# Mutating a minibinder against CesT

The target is the Tir chaperone family protein CesT, from Burkholderiales.

Target sequence: MATDNDSDATVKTFFHALADLLEFPVGDRHCLAAGVPFTGPCDVICRFQITRLEGRLHVRPELILPLDEADIRRIDATRLLAVQQVLQSEMRWLLGHSSEGLLQANPSTWATTPEAVAELLDLGVSLAEMMLELLGPKPSVLTASPTTQ

Starting binder sequence: SSAARRRFRLAAVYAVVVIGLLKVNRGGPTEVAREIIEELKERIRELYQMADEETQERLLEFMREEFEENGLEDEFEELEEFLR

Backbone model:
Amino acid sequence: MATDNDSDATVKTFFHALADLLEFPVGDRHCLAAGVPFTGPCDVICRFQITRLEGRLHVRPELILPLDEADIRRIDATRLLAVQQVLQSEMRWLLGHSSEGLLQANPSTWATTPEAVAELLDLGVSLAEMMLELLGPKPSVLTASPTTQ
Amino acid sequence: SSAARRRFRLAAVYAVVVIGLLKVNRGGPTEVAREIIEELKERIRELYQMADEETQERLLEFMREEFEENGLEDEFEELEEFLR
């Protein structure tokens, strides 16, 4: 679908308002409108998907969990399915696999206002923190000396 | 403060997820669901204990309403006792 330059002003206005709500530094706000990923709380990588439906912007956040390949392999499958089920049924959030092989979370819904997108991101960050608590590596109680790594 | 509001939101989200797990497991939680519920209850407790008295009251009110709407009054009473 072709986008003319006059409609780009709408995207710029939308993301300018969103950046204000998120209290983004002034020097970084152009990156947000360009869809550049940024780091959120708990080292979660965030970015926004954008689409147009019936001439209106629809935006949703995508969150990539900071779990490496070994972390993901250690997740109990039954536990993962239980978390995935409650996220979907209670929150309408999806937990899936990114193209890079990482765990990715996003809502199944899209928002059409900067305020609603900011709320989705806030919820997503809380869900990501919960998922890291439930699925991530747990610190061992260290009985070992400082010679271990 | 924004940090206090974030902690309240996180505890509220955890509570909603606990409720969801209890609803899905109507015949009693599976071992996995029980483990998750217990972990989330501990996180709620930590966030509750860090909050000031006014925030604690708001969180309890929110959770009571959510549990009661889902027919989980007894489970809320157990949670409230656990938080103290």
């Amino acid at each position: 679908m072709a986008t003319d330059n006059d409609s780009d002003a709408t995207v710029k206005t939308f993301f300018h308002a969103l950046a204000d709500l998120l209290e983004f530094p002034v020097g970084d706000r152009h990156c947000l409108a360009a869809g550049v990923p940024f780091t959120g709380p708990c080292d979660v990588i965030c970015r926004f998907q954008i689409t147009r439906l019936e001439g209106r912007l629809h935006v949703r956040p995508e969150l990539i969990l900071p779990l490496d390949e070994a972390d993901i392999r250690r997740i109990d499958a039954t536990r993962l399915l239980a978390v995935q089920q409650v996220l979907q049924s209670e929150m309408r959030w999806l937990l899936g696999h990114s193209s890079e092989g990482l765990l990715q979370a996003n809502p199944s819904t899209w928002a059409t206002t900067p305020e609603a997108v900011a709320e989705l991101l806030d919820l997503g960050v809380s869900l990501a923190e919960m998922m890291l608590e439930l699925l991530g590596p747990k610190p061992s109680v260290l009985t070992a000396s400082p010679t271990t790594q | 403060s924004s940090a206090a509001r974030r902690r309240f939101r996180l505890a509220a989200v955890y509570a909603v997820v606990v409720i969801g797990l209890l609803k899905v497991n109507r015949g009693g939680p599976t071992e996995v669901a029980r483990e998750i519920i217990e972990e989330l209850k501990e996180r709620i407790r930590e966030l509750y204990q860090m909050a000031d008295e006014e925030t604690q009251e708001r969180l309890l009110e929110f959770m009571r309403e959510e549990f009661e709407e889902n027919g989980l009054e007894d489970e809320f009473e157990e949670l409230e006792e656990f938080l103290r």

All structures here are computed, and every effect on binding is a prediction that no experiment has tested.

## Trial 1

The binder's Arg6 forms a salt bridge with target Glu129, and its Val24 grazes target Gln85. Its Ile36 rests on target Arg79 and Leu134, while its Glu39 pairs with target Arg79 and Lys138 and also touches Leu134. What do Arg6Asn, Val24Ile, Ile36Glu and Glu39Gly do together?

Predicted affinity decreases sharply, and the starting design remains the incumbent. No reliable bound arrangement emerges. Putting a charge beside a leucine and replacing a salt-bridging glutamate with helix-weakening glycine are both plausible causes.

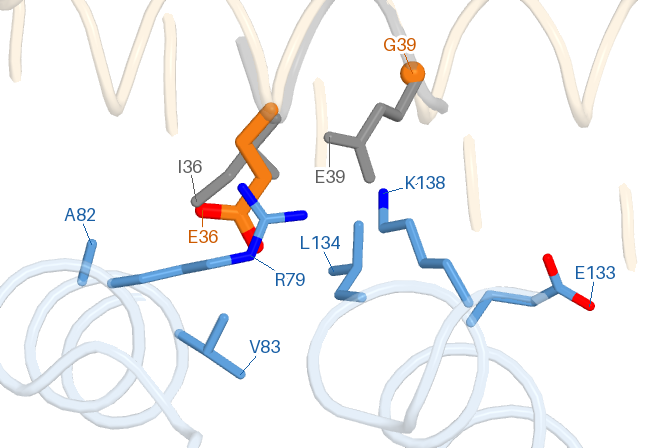
Ile36Glu and Glu39Gly are laid onto the incumbent's pose near target Arg79, Leu134 and Lys138, with old side chains gray, new ones orange and target residues blue. Dashes in these pictures mark polar contacts in a single prediction; a bond that most other predictions lack is treated as absent in the text.

## Trial 2

On the binder's first helix, Leu10 lies against target Ser126 and Glu129, and Tyr14 against target Met130. How do Leu10His and Tyr14Phe fare?

The pair is predicted to impair binding. His10 keeps both contacts and adds hydrogen bonds to them, and Phe14 still meets the methionine. Target Glu129 trades its salt bridge with binder Arg6 for one with Arg43. With so much preserved, the contacts do not explain the loss.

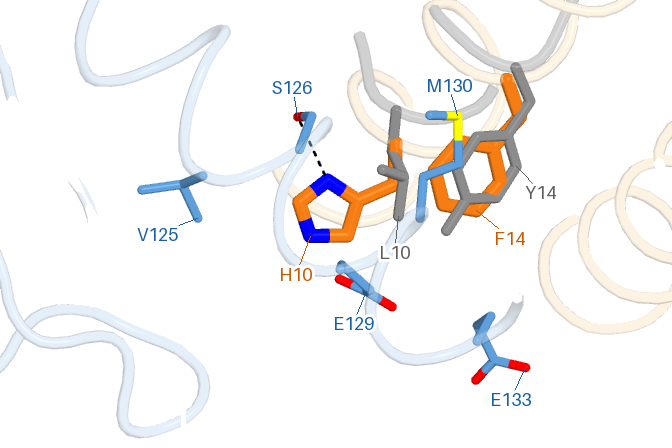
Leu10His and Tyr14Phe appear beside target Ser126, Glu129 and Met130.

## Trial 3

Binder Arg9 touches target Asp122, Gly20 skims target Val86 and Glu90, Leu21 meets target Val86, and Ile36 contacts target Arg79 and Leu134. What follows from Arg9Gln, Gly20Arg, Leu21Met and Ile36Phe?

A large decrease in predicted affinity follows, and the binder cannot be placed with confidence. Arginine and phenylalanine add bulk close to the target, so crowding may be responsible, though no mutation is isolated.

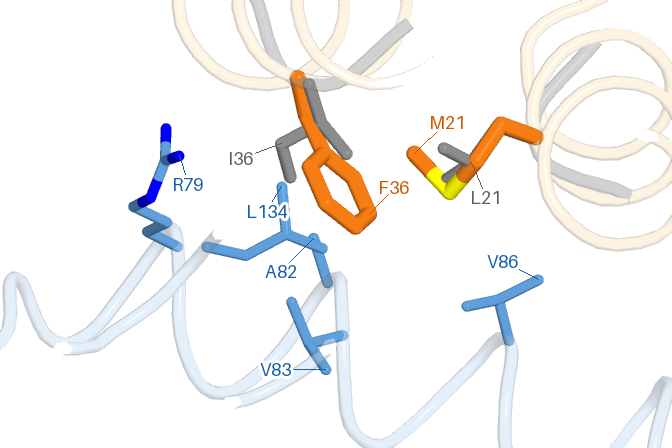
Ile36Phe and Leu21Met are overlaid on the incumbent's pose near target Arg79, Val86 and Leu134.

## Trial 4

In the binder, Val16 touches target Met91 and Ile36 touches target Arg79 and Leu134, while Lys23 and Arg43 form salt bridges with target Glu90 and Glu133, respectively. What is the effect of Val16Ile, Lys23Gln, Ile36Val and Arg43Pro?

They are predicted to impair binding severely, leaving the complex uncertain. Removing the positive charges, shortening residue 36 and putting proline into the second helix could each contribute.

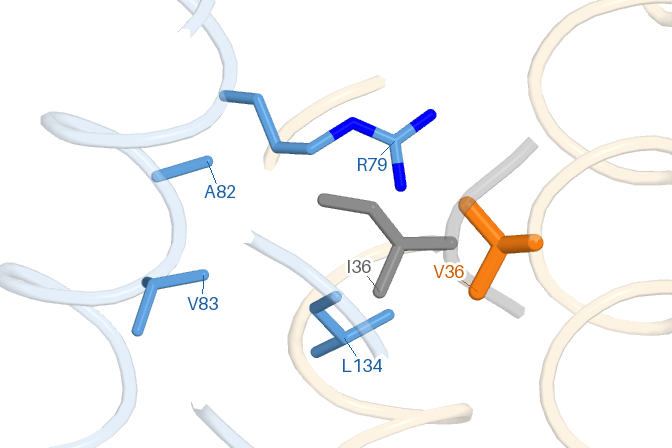
Ile36Val is shown with target Arg79, Ala82, Val83 and Leu134.

## Trial 5

Binder Leu21 contacts target Val86, and Glu35 just reaches target Arg79. Binder Glu39 pairs with target Arg79 and Lys138, and Arg43 with target Glu133. What happens with Leu21Tyr, Glu35Asp, Glu39Thr and Arg43Tyr?

Predicted affinity decreases greatly. Tyr21 hydrogen-bonds to the backbone of target Ala82 and Val83, Asp35 pairs with target Arg79, and Tyr43 hydrogen-bonds to target Glu129. However, Thr39 retains only packing against target Leu134, and binder Val17 loses target Val86. The new polar contacts apparently cannot repay the lost salt bridges and packing.

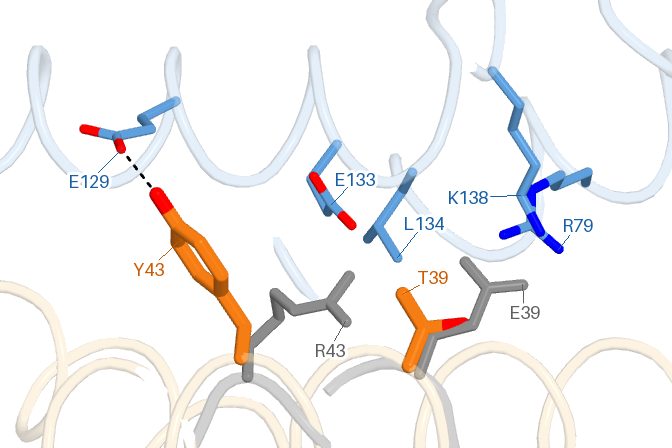
Glu39Thr and Arg43Tyr appear with target Arg79, Glu129, Glu133, Leu134 and Lys138.

## Trial 6

On the binder's second helix, Ile36 and Glu39 both contact target Arg79 and Leu134, and Glu39 also reaches target Lys138. How does the design respond to Ile36Gln and Glu39Trp?

The mutations are predicted to impair binding greatly, and no dependable pose results. This patch probably prefers a nonpolar side chain against its leucine and an acid near its positive charges, and the variant gives up both original partners.

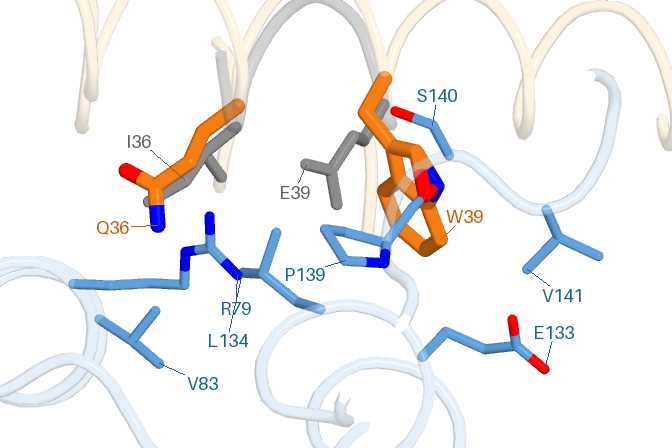
Glu39Trp and Ile36Gln are drawn near target Arg79, Val83, Glu133 and Leu134.

## Trial 7

Binder Glu39 complements target Arg79 and Lys138 in charge, as binder Arg43 does target Glu133. What comes of Glu39Arg and Arg43Tyr?

Predicted affinity decreases steeply. Both new residues hydrogen-bond to target Glu133, Arg39 through that residue's backbone, but their salt bridges are gone. Arg39 also brings a positive charge close to target Lys138, so repulsion likely adds to the cost.

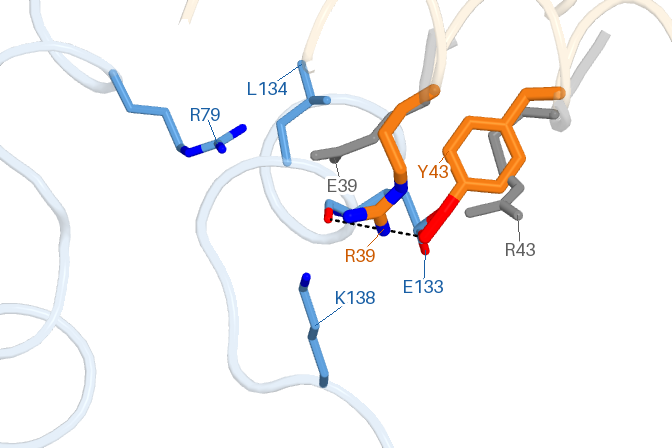
Glu39Arg and Arg43Tyr are shown beside target Arg79, Glu133, Leu134 and Lys138.

## Trial 8

Binder Arg9 meets target Asp122, Leu21 meets target Val86, Glu35 brushes target Arg79, and Leu40 sits against target Met130 and Leu134. What do Arg9His, Leu21Tyr, Glu35Thr and Leu40Thr produce?

Together they are predicted to impair binding severely. His9 gains a hydrogen bond to target Ser126 and Tyr21 again bonds to the target backbone, but Thr40 loses the methionine and scarcely reaches the leucine. Reduced nonpolar packing may matter, as may the bulky Tyr21 shared with trial 5.

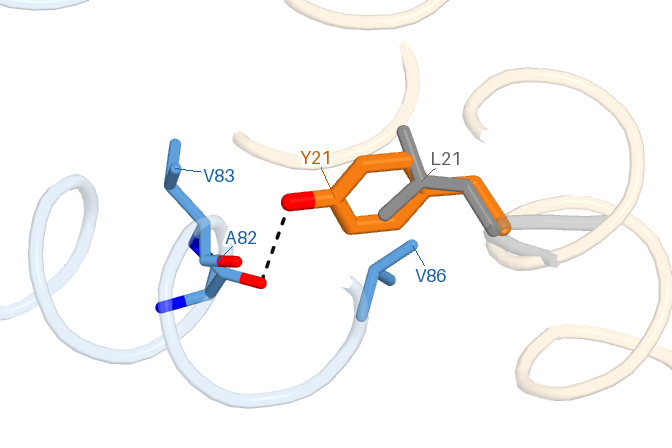
Leu21Tyr appears next to target Ala82, Val83 and Val86.

## Trial 9

Binder Arg43 makes a salt bridge with target Glu133. What does Arg43His do alone?

Predicted affinity is essentially unchanged, and the incumbent stays. His43 lies against the glutamate without a salt bridge, so that pairing seems dispensable. This points toward Glu39 as the costlier loss in trials 5 and 7, although tyrosine at 43 is not tested alone.

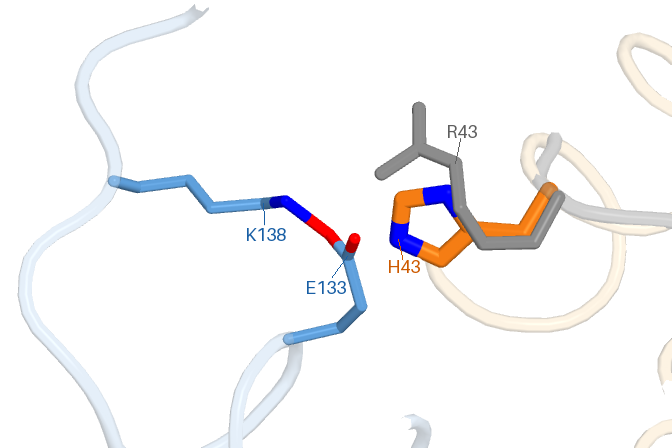
Arg43His is shown with target Glu133 and Lys138.

## Trial 10

On the binder's first helix, Arg6 pairs with target Glu129 and Val16 touches target Met91. What results from Arg6Leu and Val16Asp?

Predicted binding holds about level, and neither mutation is kept. Leu6 has no lasting target contact, Asp16 still meets the methionine, and binder Val13 gains target Leu123. The Arg6 salt bridge may be worth little, as is common for charges exposed to water.

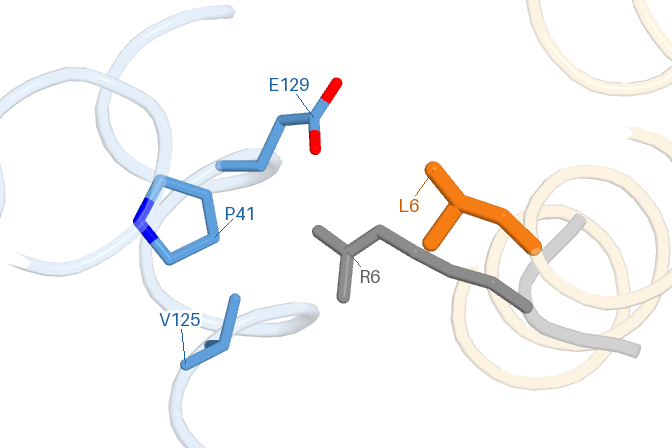
Arg6Leu is drawn near target Pro41, Val125 and Glu129.

## Trial 11

Binder Leu10 rests on target Ser126 and Glu129, and Val32 on target Thr78 and Arg79. How do Leu10Asn and Val32Asn compare with the incumbent?

They make little difference to predicted affinity and are not retained. Asn10 hydrogen-bonds to both of leucine's partners, while Asn32 only grazes the target. The new bonds may offset the reduced packing on these polar patches.

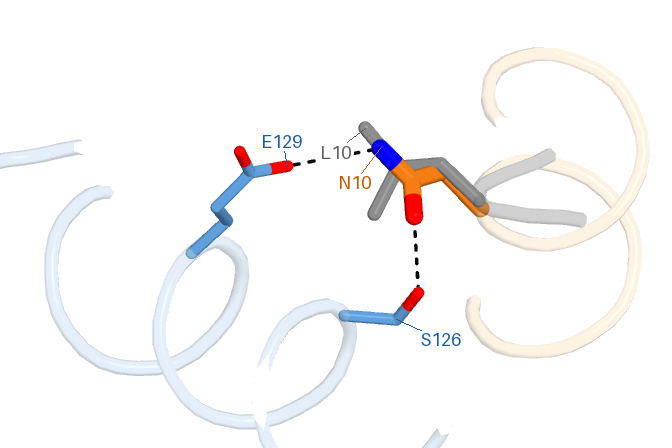
Leu10Asn appears beside target Ser126 and Glu129.

## Trial 12

Val13, midway along the binder's first helix, touches target Ser126. What does Val13Tyr do?

This single mutation is predicted to impair binding greatly. Tyr13 keeps the serine contact and adds target Met91 and Leu123, so lost contacts are not the explanation. The large ring may fit poorly between the proteins, or its hydroxyl may be buried without a partner.

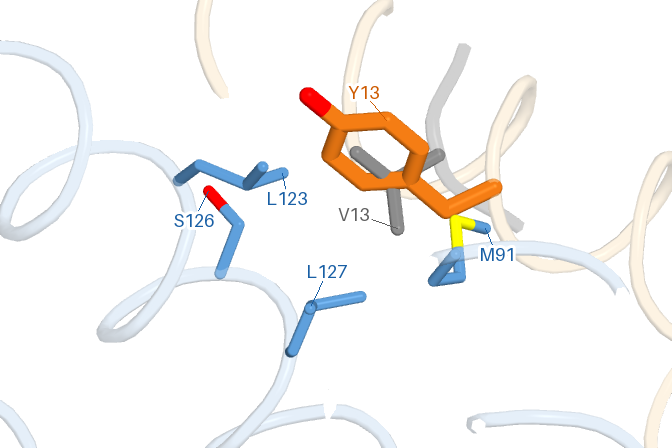
Val13Tyr is shown among target Met91, Leu123, Ser126 and Leu127.

## Trial 13

Val18, also on the binder's first helix, has no persistent contact with the target. What is the effect of Val18Ile?

Predicted affinity increases, and this variant becomes the incumbent. Ile18 makes no lasting target contact either, so the interface offers no explanation. Isoleucine suits helices somewhat better than valine and might also improve packing within the binder.

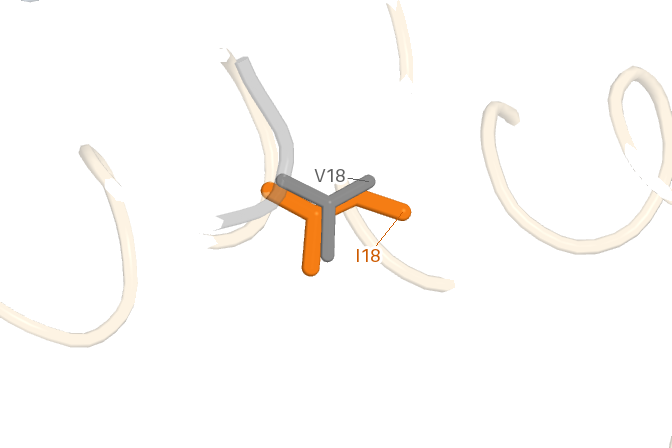
Val18Ile is shown with no target residue near enough to draw.

## Trial 14

Binder Val24 brushes target Gln85, and Val32 lies against target Thr78 and Arg79. What do Val24His and Val32Thr bring?

They are predicted to improve binding, and both join Ile18 in the incumbent. Each new residue has its predecessor's contacts, leaving the gain unexplained. More polar side chains may suit these polar neighbors, with threonine preserving valine's branched shape, but neither mutation can be credited separately.

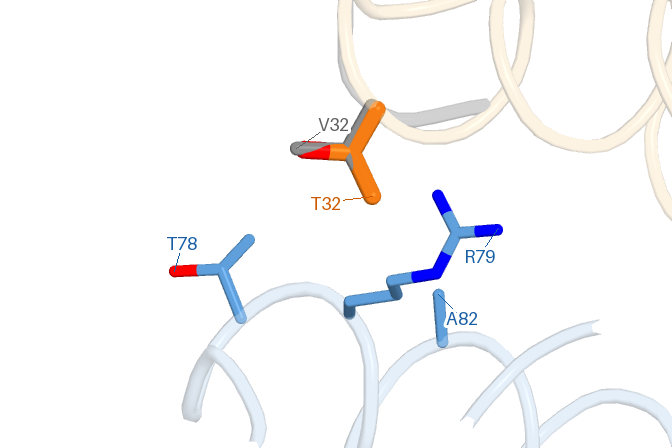
Val32Thr appears with target Thr78, Arg79 and Ala82.

## Trial 15

In the incumbent, Val13 now touches target Met91, and Leu40 contacts target Met130 and Leu134. What follows from Val13Ile and Leu40Pro?

Predicted affinity stays about the same, so the incumbent stands. Ile13 spreads across target Leu123, Ser126, Leu127 and Met130, and binder Tyr14 gains a hydrogen bond to target Glu133. Pro40 loses the methionine, and binder Ile36 loses target Leu134. Gains along the first helix may balance a disturbance of the second.

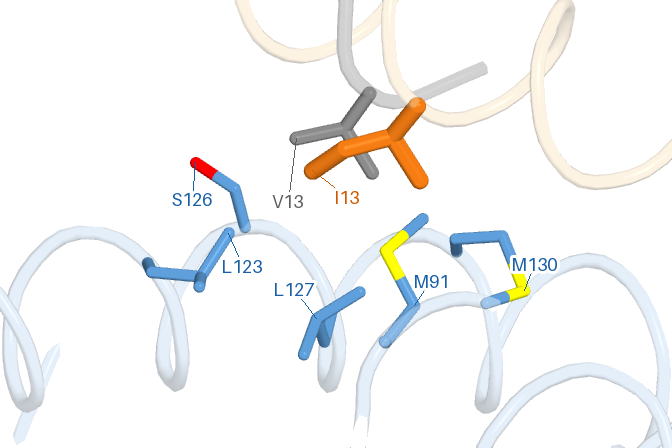
Val13Ile is drawn among target Met91, Leu123, Ser126, Leu127 and Met130.

## Trial 16

Binder Leu10 contacts target Ser126 and Glu129, and Leu40 contacts target Met130 and Leu134. Binder Gly20 skims target Val86 and Glu90, and Glu35 skims target Arg79. How do Leu10Asn, Gly20Asn, Glu35Gln and Leu40Ile fare?

The combination is predicted to impair binding. Asn10 repeats its earlier hydrogen bonds, and Gln35 and Ile40 preserve the old contacts. Asn20 now rests on target Glu90, which loses its salt bridge to binder Lys23. Binder Val13 gains packing, but Val16 and Val17 lose target Met91 and Val86, respectively. Since Asn10 is tolerated in trial 11, a side chain at 20 prying the surfaces apart is a reasonable suspect.

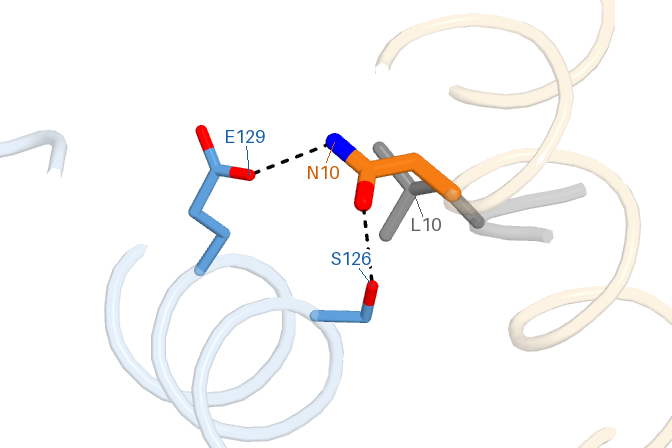
Leu10Asn is shown near target Ser126 and Glu129.

## Trial 17

Binder Leu10 lies across target Ser126 and Glu129. What does Leu10Val do by itself?

Predicted affinity decreases. The shorter Val10 hardly reaches either residue. Position 10 seems to need reach more than nonpolar character, and valine, unlike asparagine, has no side-chain hydrogen bonds to offer in place of lost packing.

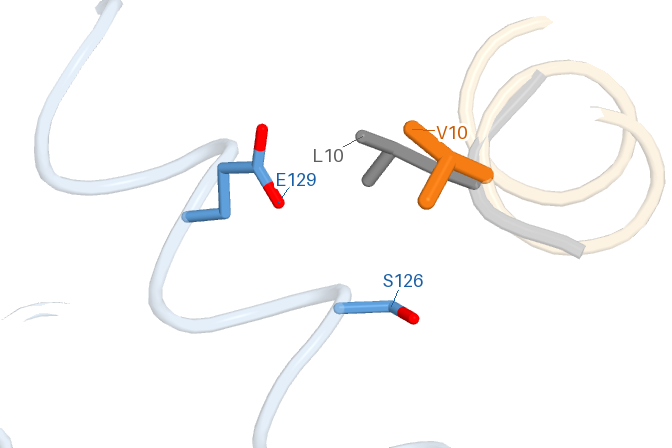
Leu10Val appears alongside target Ser126 and Glu129.

## Trial 18

Binder Tyr14 rests on target Met130. Met63, on the binder's third helix, and Phe76 and Phe82, on its fourth, have no persistent target contacts. What happens with Tyr14Lys, Met63Phe, Phe76Tyr and Phe82Val?

Predicted affinity increases, and all four mutations enter the incumbent. Lys14 keeps the methionine contact and adds a salt bridge to target Glu133. Binder Arg9 gains target Ser126, and Val13 gains target Leu127. Lysine's nonpolar stem and charged tip plausibly suit a methionine beside a glutamate, though the other mutations, still without steady target contacts, could contribute through the fold.

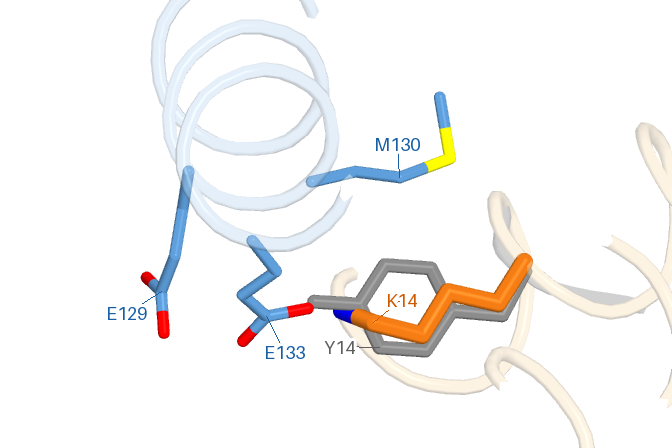
Tyr14Lys is shown with target Glu129, Met130 and Glu133.

## The final design

The best design comes from trial 18 and carries Tyr14Lys, Val18Ile, Val24His, Val32Thr, Met63Phe, Phe76Tyr and Phe82Val. Its predicted affinity is far higher than the starting design's, and its interface is modeled with confidence.

Final binder sequence: SSAARRRFRLAAVKAVVIIGLLKHNRGGPTETAREIIEELKERIRELYQMADEETQERLLEFFREEFEENGLEDEYEELEEVLR

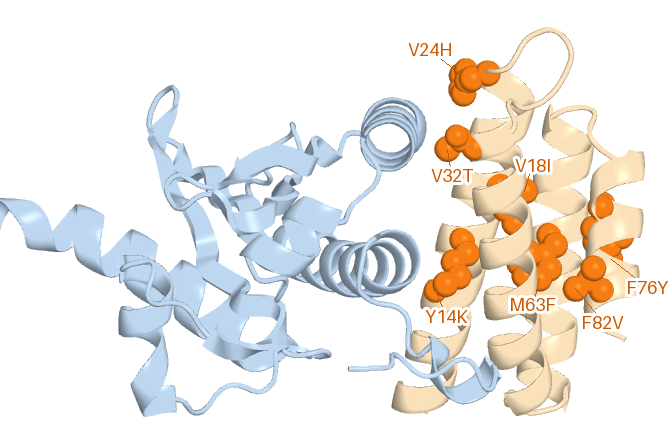
The whole final complex shows the target in pale blue and the binder in pale orange, with side chains that differ from the start as orange spheres.

## What CesT wants from a binder

The predictions favor two helices presenting a nonpolar center with complementary charges around it. In the center, binder Val13, Val16, Val17, Leu21, Ile36 and Leu40 cover target Val86, Met91, Leu127, Met130 and Leu134. Position 13 favors a compact aliphatic residue, and position 10 needs the reach of leucine or perhaps the hydrogen bonds of asparagine. Position 16 appears more forgiving.

Among the charges, the predictions favor glutamate at binder position 39, facing target Arg79 and Lys138, and lysines at 14 and 23, facing target Glu133 and Glu90. The salt bridges of binder Arg6 and Arg43 appear optional. Binder Ile18 is favored despite lying off the interface, as is the pairing of His24 with Thr32.

The clearest substitutions to avoid are tyrosine at 13 and valine at 10, each of which lowers predicted affinity alone. Every variant altering binder Gly20, Leu21, Ile36 or Glu39 is also predicted to bind more weakly. Those mutations always come with others, so their individual costs are uncertain, but the predictions favor keeping these residues even when a replacement offers new hydrogen bonds.